Side-chain replacements in a nanobody against a bacterial CMP/dCMP deaminase

The target was a bacterial zinc-binding CMP/dCMP deaminase, with the sequence: MEPTMTNEDLELIETARSLIKKRFVEGRHHIAAALRTKSGKVFSGVHVEVYVGRITICGEAVAIGAAATAGDTDIETIVTVDETGRIVSPCGMCREMIADYSPDAQVIILKDKQPHTIKIAELLPFQYEQ

The starting nanobody (VHH) had the sequence: EVQLLESGGGEVQPGGSLRLSCAASGFEVSLLVMSWYRQAPGKQREWVSTIRLLGSTEYAESVKGRFTISRDNAKNTLYLQMSSLRAEDTAVYYCAATVANFDYSSPDAIKYVDYWGQGTLVTVKP

Predicted structure:
Amino acid sequence: MEPTMTNEDLELIETARSLIKKRFVEGRHHIAAALRTKSGKVFSGVHVEVYVGRITICGEAVAIGAAATAGDTDIETIVTVDETGRIVSPCGMCREMIADYSPDAQVIILKDKQPHTIKIAELLPFQYEQ
Amino acid sequence: EVQLLESGGGEVQPGGSLRLSCAASGFEVSLLVMSWYRQAPGKQREWVSTIRLLGSTEYAESVKGRFTISRDNAKNTLYLQMSSLRAEDTAVYYCAATVANFDYSSPDAIKYVDYWGQGTLVTVKP
């Protein structure tokens, strides 16, 4: 059973949407992420596209970086949107990063053409272990 | 299965009022951006009004002050209350649902509508 969407979750979606609307730059910034920590703080970031594509930084990584800079990385919920405000699932690298910092984190994804929350662990079945 | 079913269209004299309804199924109206569009004969479909996830509303300049968009989450229904109707409001009115969120006054916004209703005809007599 997937968790029910809360008003705080809807606000988080709108935070990411507002950020990308404000910061969109073709070829540079076309993804935004927002996260809420368990303390209630919100951190956000835009994806950073660079010429050397392998060092492009995902929006989730920027948001987590902002949270880490503030000393508050216990993620409750995270969402990522594209330049049209459509909710997108995190890429595989960002799934690993979210899970490593916050194994109990919720991720807002698009399922059946509407928003749903899901636990990060469900996005990494049989996750690599060393 | 997602469905959007409009109702409430009809003929009305200038200055009159109508309320359009759009019954939604297969999703929750509070979780998507809900809009009304309209298409006059021989014209392109144009944006009328939008209600967003947290309830904020926007209107095309041609209908501001005359039309009110609303939703009833318990009935999973979108409404358009139209008043002070004019001949130029004659059109087929469409309910629309969108997972994207952008500037609906942009002519490109229509490309991103995910679900359309079949439409309901509003005729304002000359």

The site combined a helix bearing target Leu10, Glu11, Ile13, Glu14 and Arg17, a loop around Thr84 and Arg86, and a strand-and-loop stretch from Leu110 to Pro115. The binder's CDR2 lay on the helix, CDR1 met target Gln114, and CDR3 reached all three parts. Numbering is sequential along each chain and follows no antibody scheme. All structures described here, and every gain, loss or tie, were computed and not measured. Each round was compared with the reference, the best design up to that point.

In round 1, N101Q with D114Q ranked lower than the starting design. In CDR3, Asn101 had rested against target Arg17 and shared a backbone hydrogen bond with Thr84, while Asp114 had formed a salt bridge with target Arg86. Neutral glutamine cannot keep that charge pairing, but the variant could not be placed reliably, and neither replacement was tested alone.

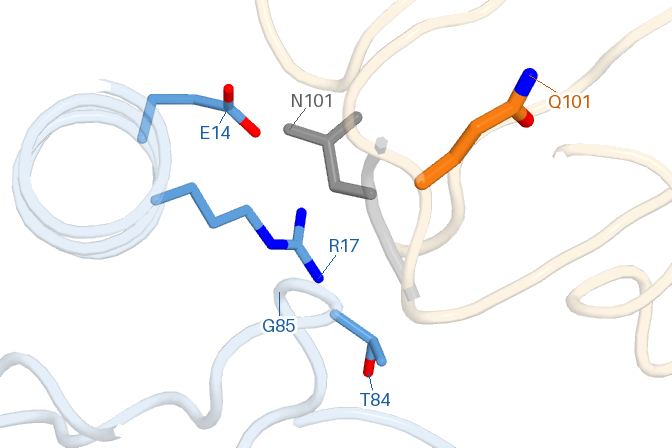
N101Q near target Glu14, Arg17 and Thr84, with the old side chain gray, the new one orange and target residues blue. Dashes in these pictures mark polar contacts in a single prediction; the description keeps to bonds found in a majority of the models.

Round 2 paired L32P with Y115N and came out behind in the prediction. Leu32 in CDR1 had touched target Gln114, and Tyr115 in CDR3 had lain against target Lys113. Proline restricts the backbone and asparagine offers less surface than tyrosine, so either may have mattered; the new contacts were uncertain.

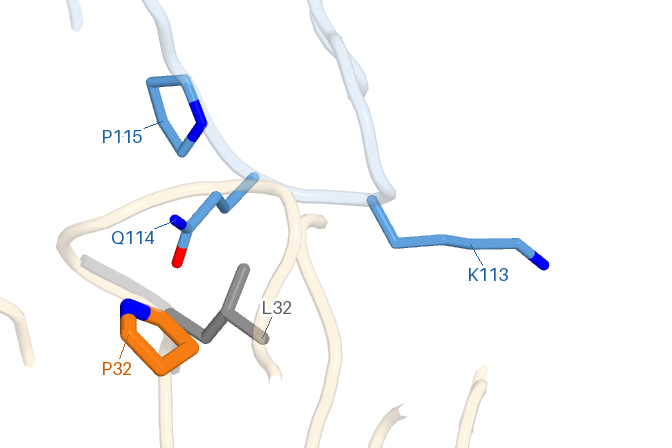
L32P overlaid on the earlier pose, beside target Lys113, Gln114 and Pro115.

The predicted effect of F27S with E28M, in round 3, was negative. Both CDR1 positions had faced target Gln114, with Phe27 grazing it and Glu28 making a backbone hydrogen bond. No dependable pose emerged, and these contacts did not clearly explain the loss.

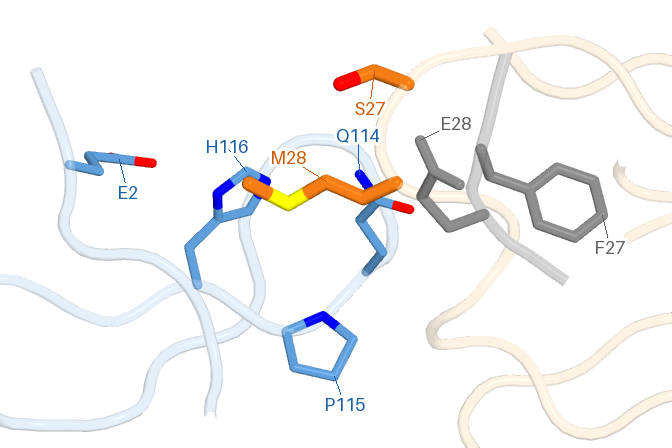
E28M and F27S overlaid on the earlier pose, with target Glu2, Gln114, Pro115 and His116.

Round 4 tested L53G alone, which scored below the reference. Leu53 in CDR2 had made a hydrophobic contact with Ile13 on the target helix. Although the variant's position was unresolved, glycine has no side chain to cover that surface, a likely reason for the drop.

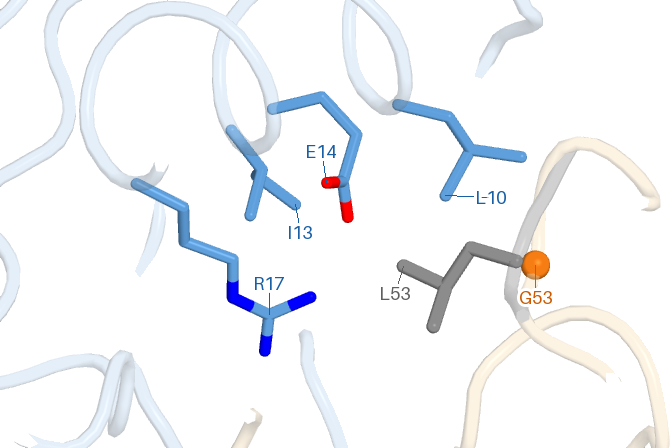
L53G beside target Leu10, Ile13, Glu14 and Arg17.

In round 5, F27S with V99W was expected to hurt. Binder Phe27 had only skimmed target Gln114, whereas Val99 in CDR3 had sat among target Arg86, Leu110 and Lys113, its backbone bonded to Arg17. Tryptophan may have been too bulky there, but no reliable pose showed this, and F27S may have contributed.

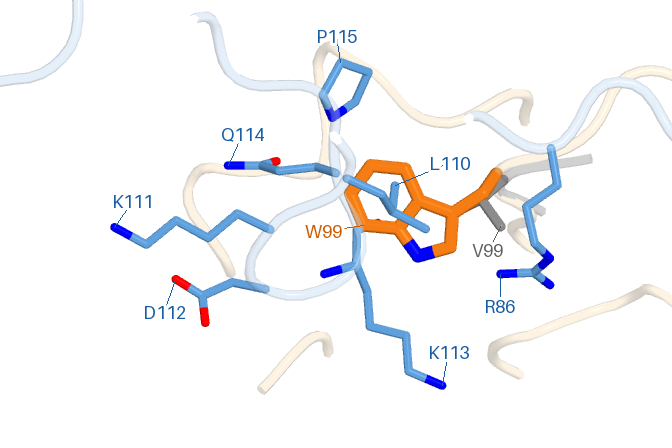
V99W overlaid on the earlier pose, among target Arg86 and Leu110 through Pro115.

Round 6 introduced S30R, which came out far ahead in the prediction. Ser30 in CDR1 had made no consistent contact. The arginine lay against target Met5 and hydrogen-bonded to its backbone, and binder Gly26 gained a backbone hydrogen bond to target Gln114. The longer side chain probably supplied an anchor beyond serine's reach. This variant replaced the starting design as the reference.

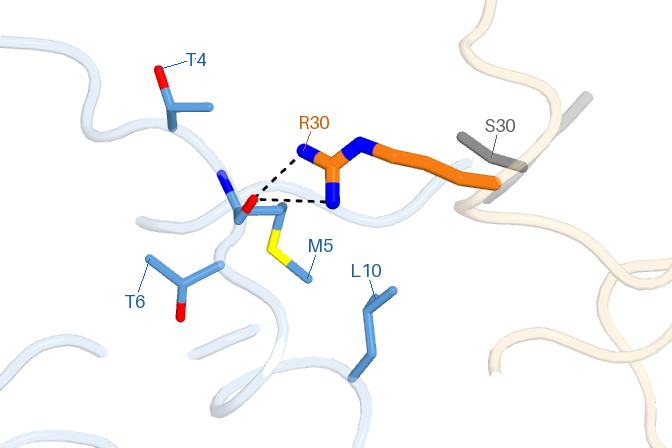
S30R with target Thr4, Met5, Thr6 and Leu10.

G26D, in round 7, ranked about level with the reference and was not kept. Aspartate at this CDR1 position made the same hydrogen bond to target Gln114 as glycine. Because the bond used the binder's backbone, the side chain apparently mattered little.

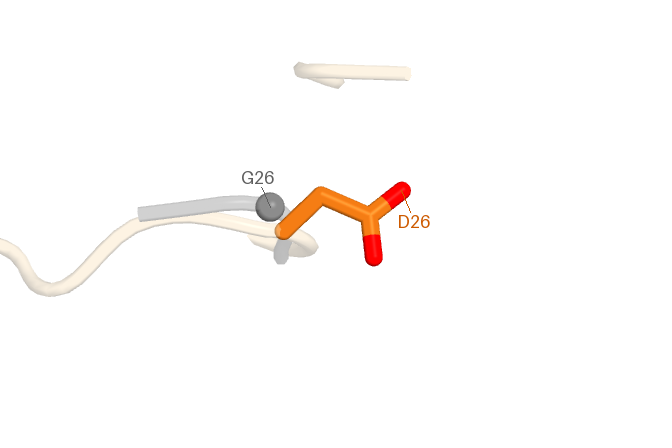
G26D, with no target residue close enough to be drawn.

Round 8 combined L53I with D114L and ranked lower. Binder Ile53 touched target Leu10 and Glu14 as well as Ile13. Binder Leu114 still rested on target Lys113 but lacked the aspartate's salt bridges to Arg86 and Lys113, and binder Tyr115 lost a hydrogen bond to the target Asp112 backbone. These polar losses may have outweighed the added packing, which included binder Tyr112 on target Thr84.

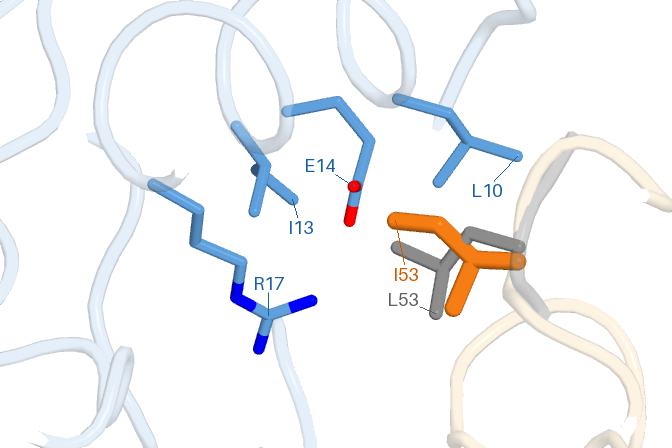
L53I beside target Leu10, Ile13, Glu14 and Arg17.

In round 9, L32D with L53Y scored far below the reference. Binder position 32 met the target only lightly before and after. Binder Tyr53 gave up target Ile13 for Leu10, Glu14 and Arg17, hydrogen-bonding to the last. Contacts also shifted in CDR1 and CDR3, where Leu31 left target Pro115 and Asn101 left target Arg17. The contacts gained evidently did not compensate.

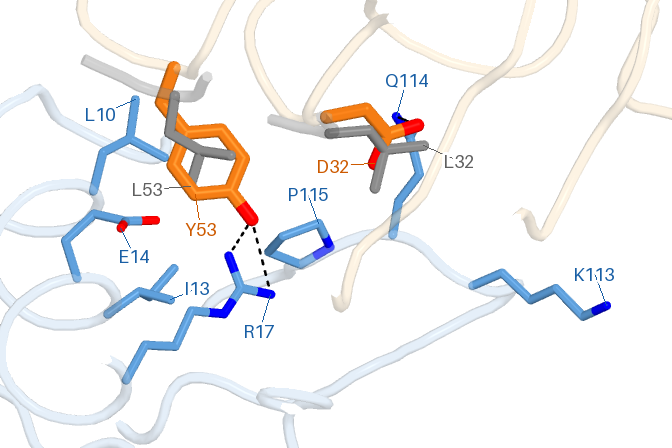
L53Y and L32D with target Leu10, Ile13, Glu14, Arg17 and Lys113 through Pro115.

Round 10 tested L53Y by itself, and the predicted effect was strongly negative. With the leucine that had covered target Ile13 replaced, the binder had no well-defined pose. Tyrosine alone was thus enough for a large loss, perhaps because its rigid ring fitted poorly against the helix.

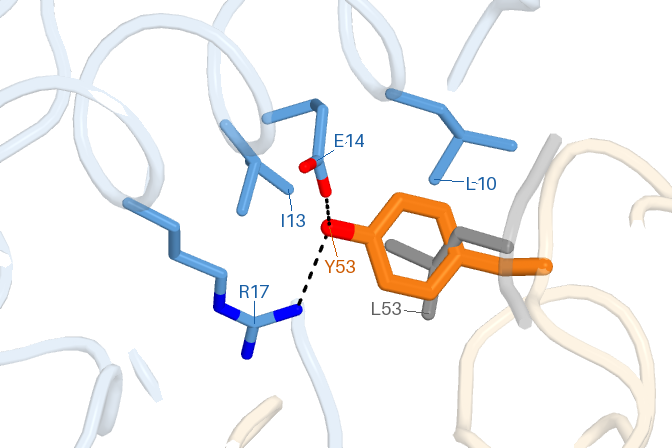
L53Y near target Leu10, Ile13, Glu14 and Arg17.

L53G with L54Q came out behind in the prediction for round 11. In CDR2, Gly53 lost target Ile13 and only brushed Leu10. Binder Leu54 had spanned target Leu10, Glu11 and Glu14, of which glutamine kept only Glu11. The bond from binder Tyr115 to target Asp112 also disappeared. Thinner hydrophobic cover of the helix was a plausible cause.

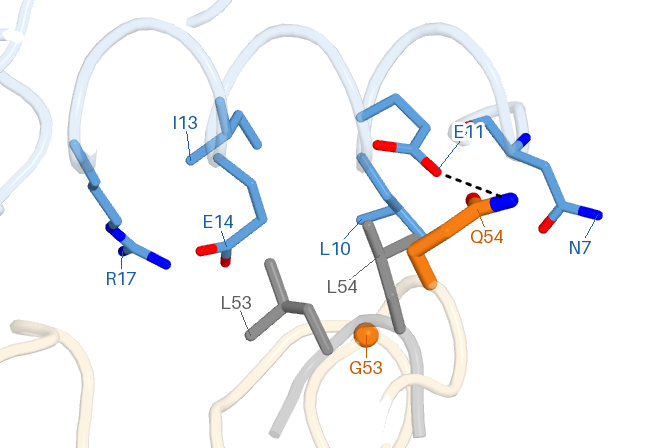
L54Q and L53G with target Leu10, Glu11, Ile13 and Glu14.

In round 12, V99A with F102V ranked far higher. Binder Ala99 kept the backbone bond to target Arg17 and the contact with Leu110, but no longer touched Arg86 or Lys113. Binder Val102 settled on target Thr84, whereas Phe102 had lacked a stable contact in the reference. Binder Leu53, Ala100 and Tyr112 also gained contacts with target Glu14, Arg86 and Thr84, respectively. Smaller side chains may have let CDR3 seat better, though their separate contributions were unknown. Both were carried forward.

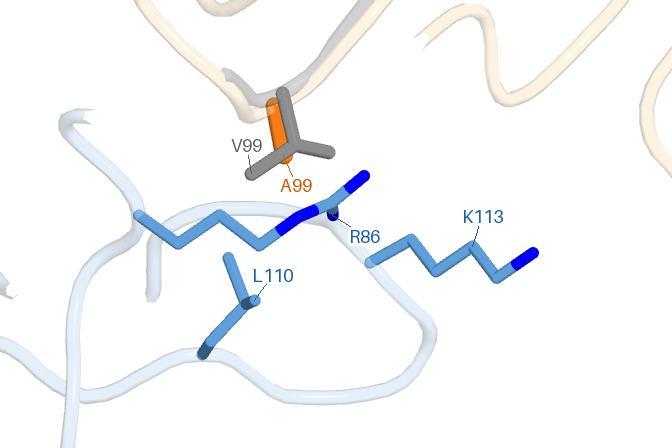
V99A among target Arg86, Leu110 and Lys113.

Round 13 brought V33E and V102Y, with a roughly neutral predicted effect. Val33 in CDR1 had grazed target Arg17, and the glutamate sat near the like charge of Glu14. Binder Tyr102 lost the valine's contact with target Thr84, while binder Leu53 gained one with target Leu10. The contacts did not readily explain the tie, and neither replacement was kept.

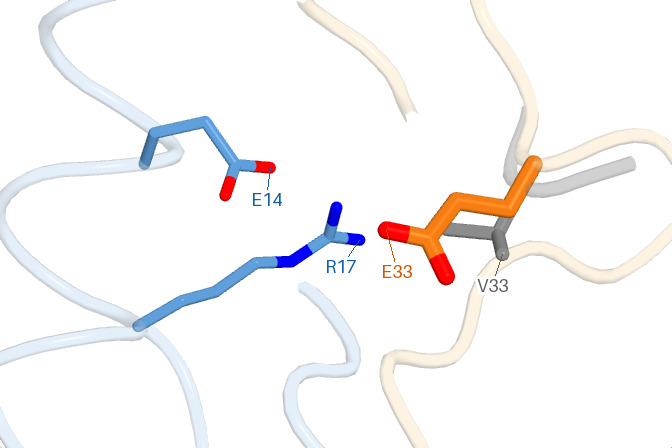
V33E near target Glu14 and Arg17.

N101E, in round 14, scored about the same as the reference, which stayed unchanged. Like asparagine, the glutamate lay against target Arg17 and shared a backbone hydrogen bond with Thr84, although binder Leu53 lost its contact with target Glu14. The added charge formed no salt bridge, which may explain why it brought no benefit.

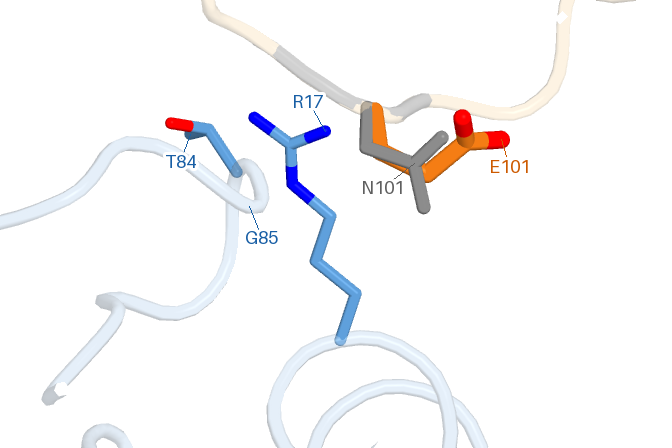
N101E beside target Arg17, Thr84 and Gly85.

In round 15, D114I was expected to hurt. Isoleucine remained against target Lys113 but could not form the salt bridges to Arg86 and Lys113. Elsewhere in CDR3, Ala99 lost target Arg17 and Leu110, while Ala100 exchanged target Arg86 for Arg17 and Thr84. This single replacement suggested that the aspartate helped position the loop, in line with the paired variants carrying glutamine or leucine there.

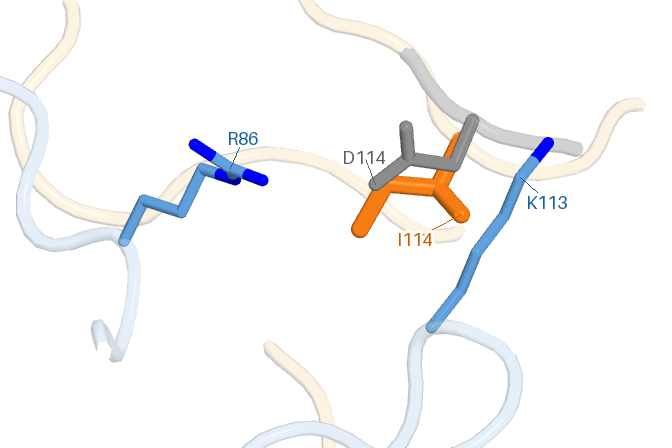
D114I with target Arg86 and Lys113.

Round 16 combined A100Y with N101D and scored above the reference. Binder Tyr100 kept alanine's contact with target Arg86, added a hydrogen bond to it and reached Thr84. Binder Asp101 retained the contacts with target Arg17 and Thr84 and formed a salt bridge with Lys21, despite lying near the like charge of Glu14. Binder Leu53 gained target Leu10, while binder Tyr112 lost a backbone bond to target Arg86. The new interactions probably outweighed the costs, and both replacements were kept without either being isolated.

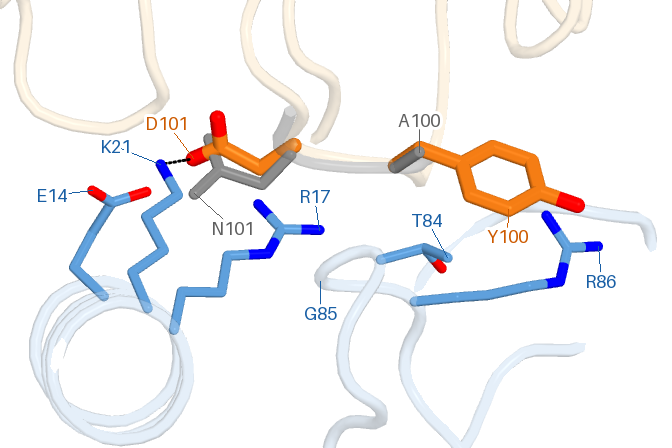
N101D and A100Y with target Glu14, Arg17, Lys21, Thr84 and Arg86.

The best design carried S30R, V99A, A100Y, N101D and F102V. It ranked far above the start, had a confidently predicted interface, and had the sequence: EVQLLESGGGEVQPGGSLRLSCAASGFEVRLLVMSWYRQAPGKQREWVSTIRLLGSTEYAESVKGRFTISRDNAKNTLYLQMSSLRAEDTAVYYCAATAYDVDYSSPDAIKYVDYWGQGTLVTVKP

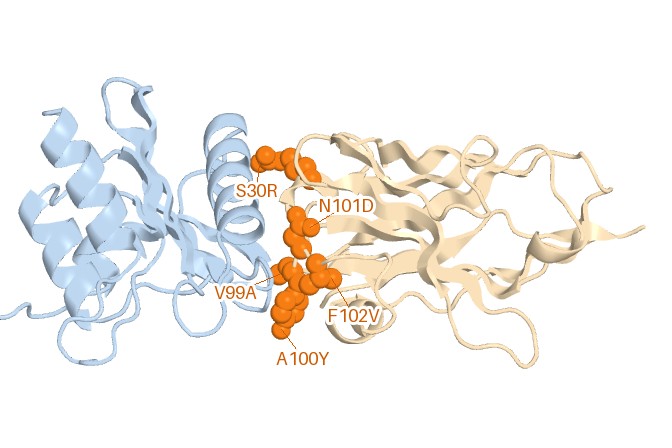
The final complex, with the target pale blue, the binder pale orange and side chains that differ from the start as orange spheres.

Against the target helix, the predictions favored leucines at binder positions 53 and 54, covering target Leu10, Ile13 and the neighboring glutamates. In CDR1 they favored arginine at 30, long enough to reach the target Met5 backbone. In CDR3 they preferred small side chains at 99 and 102, near target Leu110 and Thr84, and tyrosine at 100 with aspartate at 101, facing target Arg86 and Lys21; each preference was established as a pair. Aspartate was also favored at binder position 114, beside target Lys113, although its salt bridges were not evident in the final model.

The clearest replacements to avoid were tyrosine or glycine at binder position 53 and isoleucine at 114. Every variant that replaced Leu53 or removed the charge of Asp114 ranked lower, while tryptophan at 99 and proline at 32 were disfavored only in combination. Overall, the predictions favored aliphatic packing on the helix, with polar side chains placed where they could reach the target's backbone or its basic residues.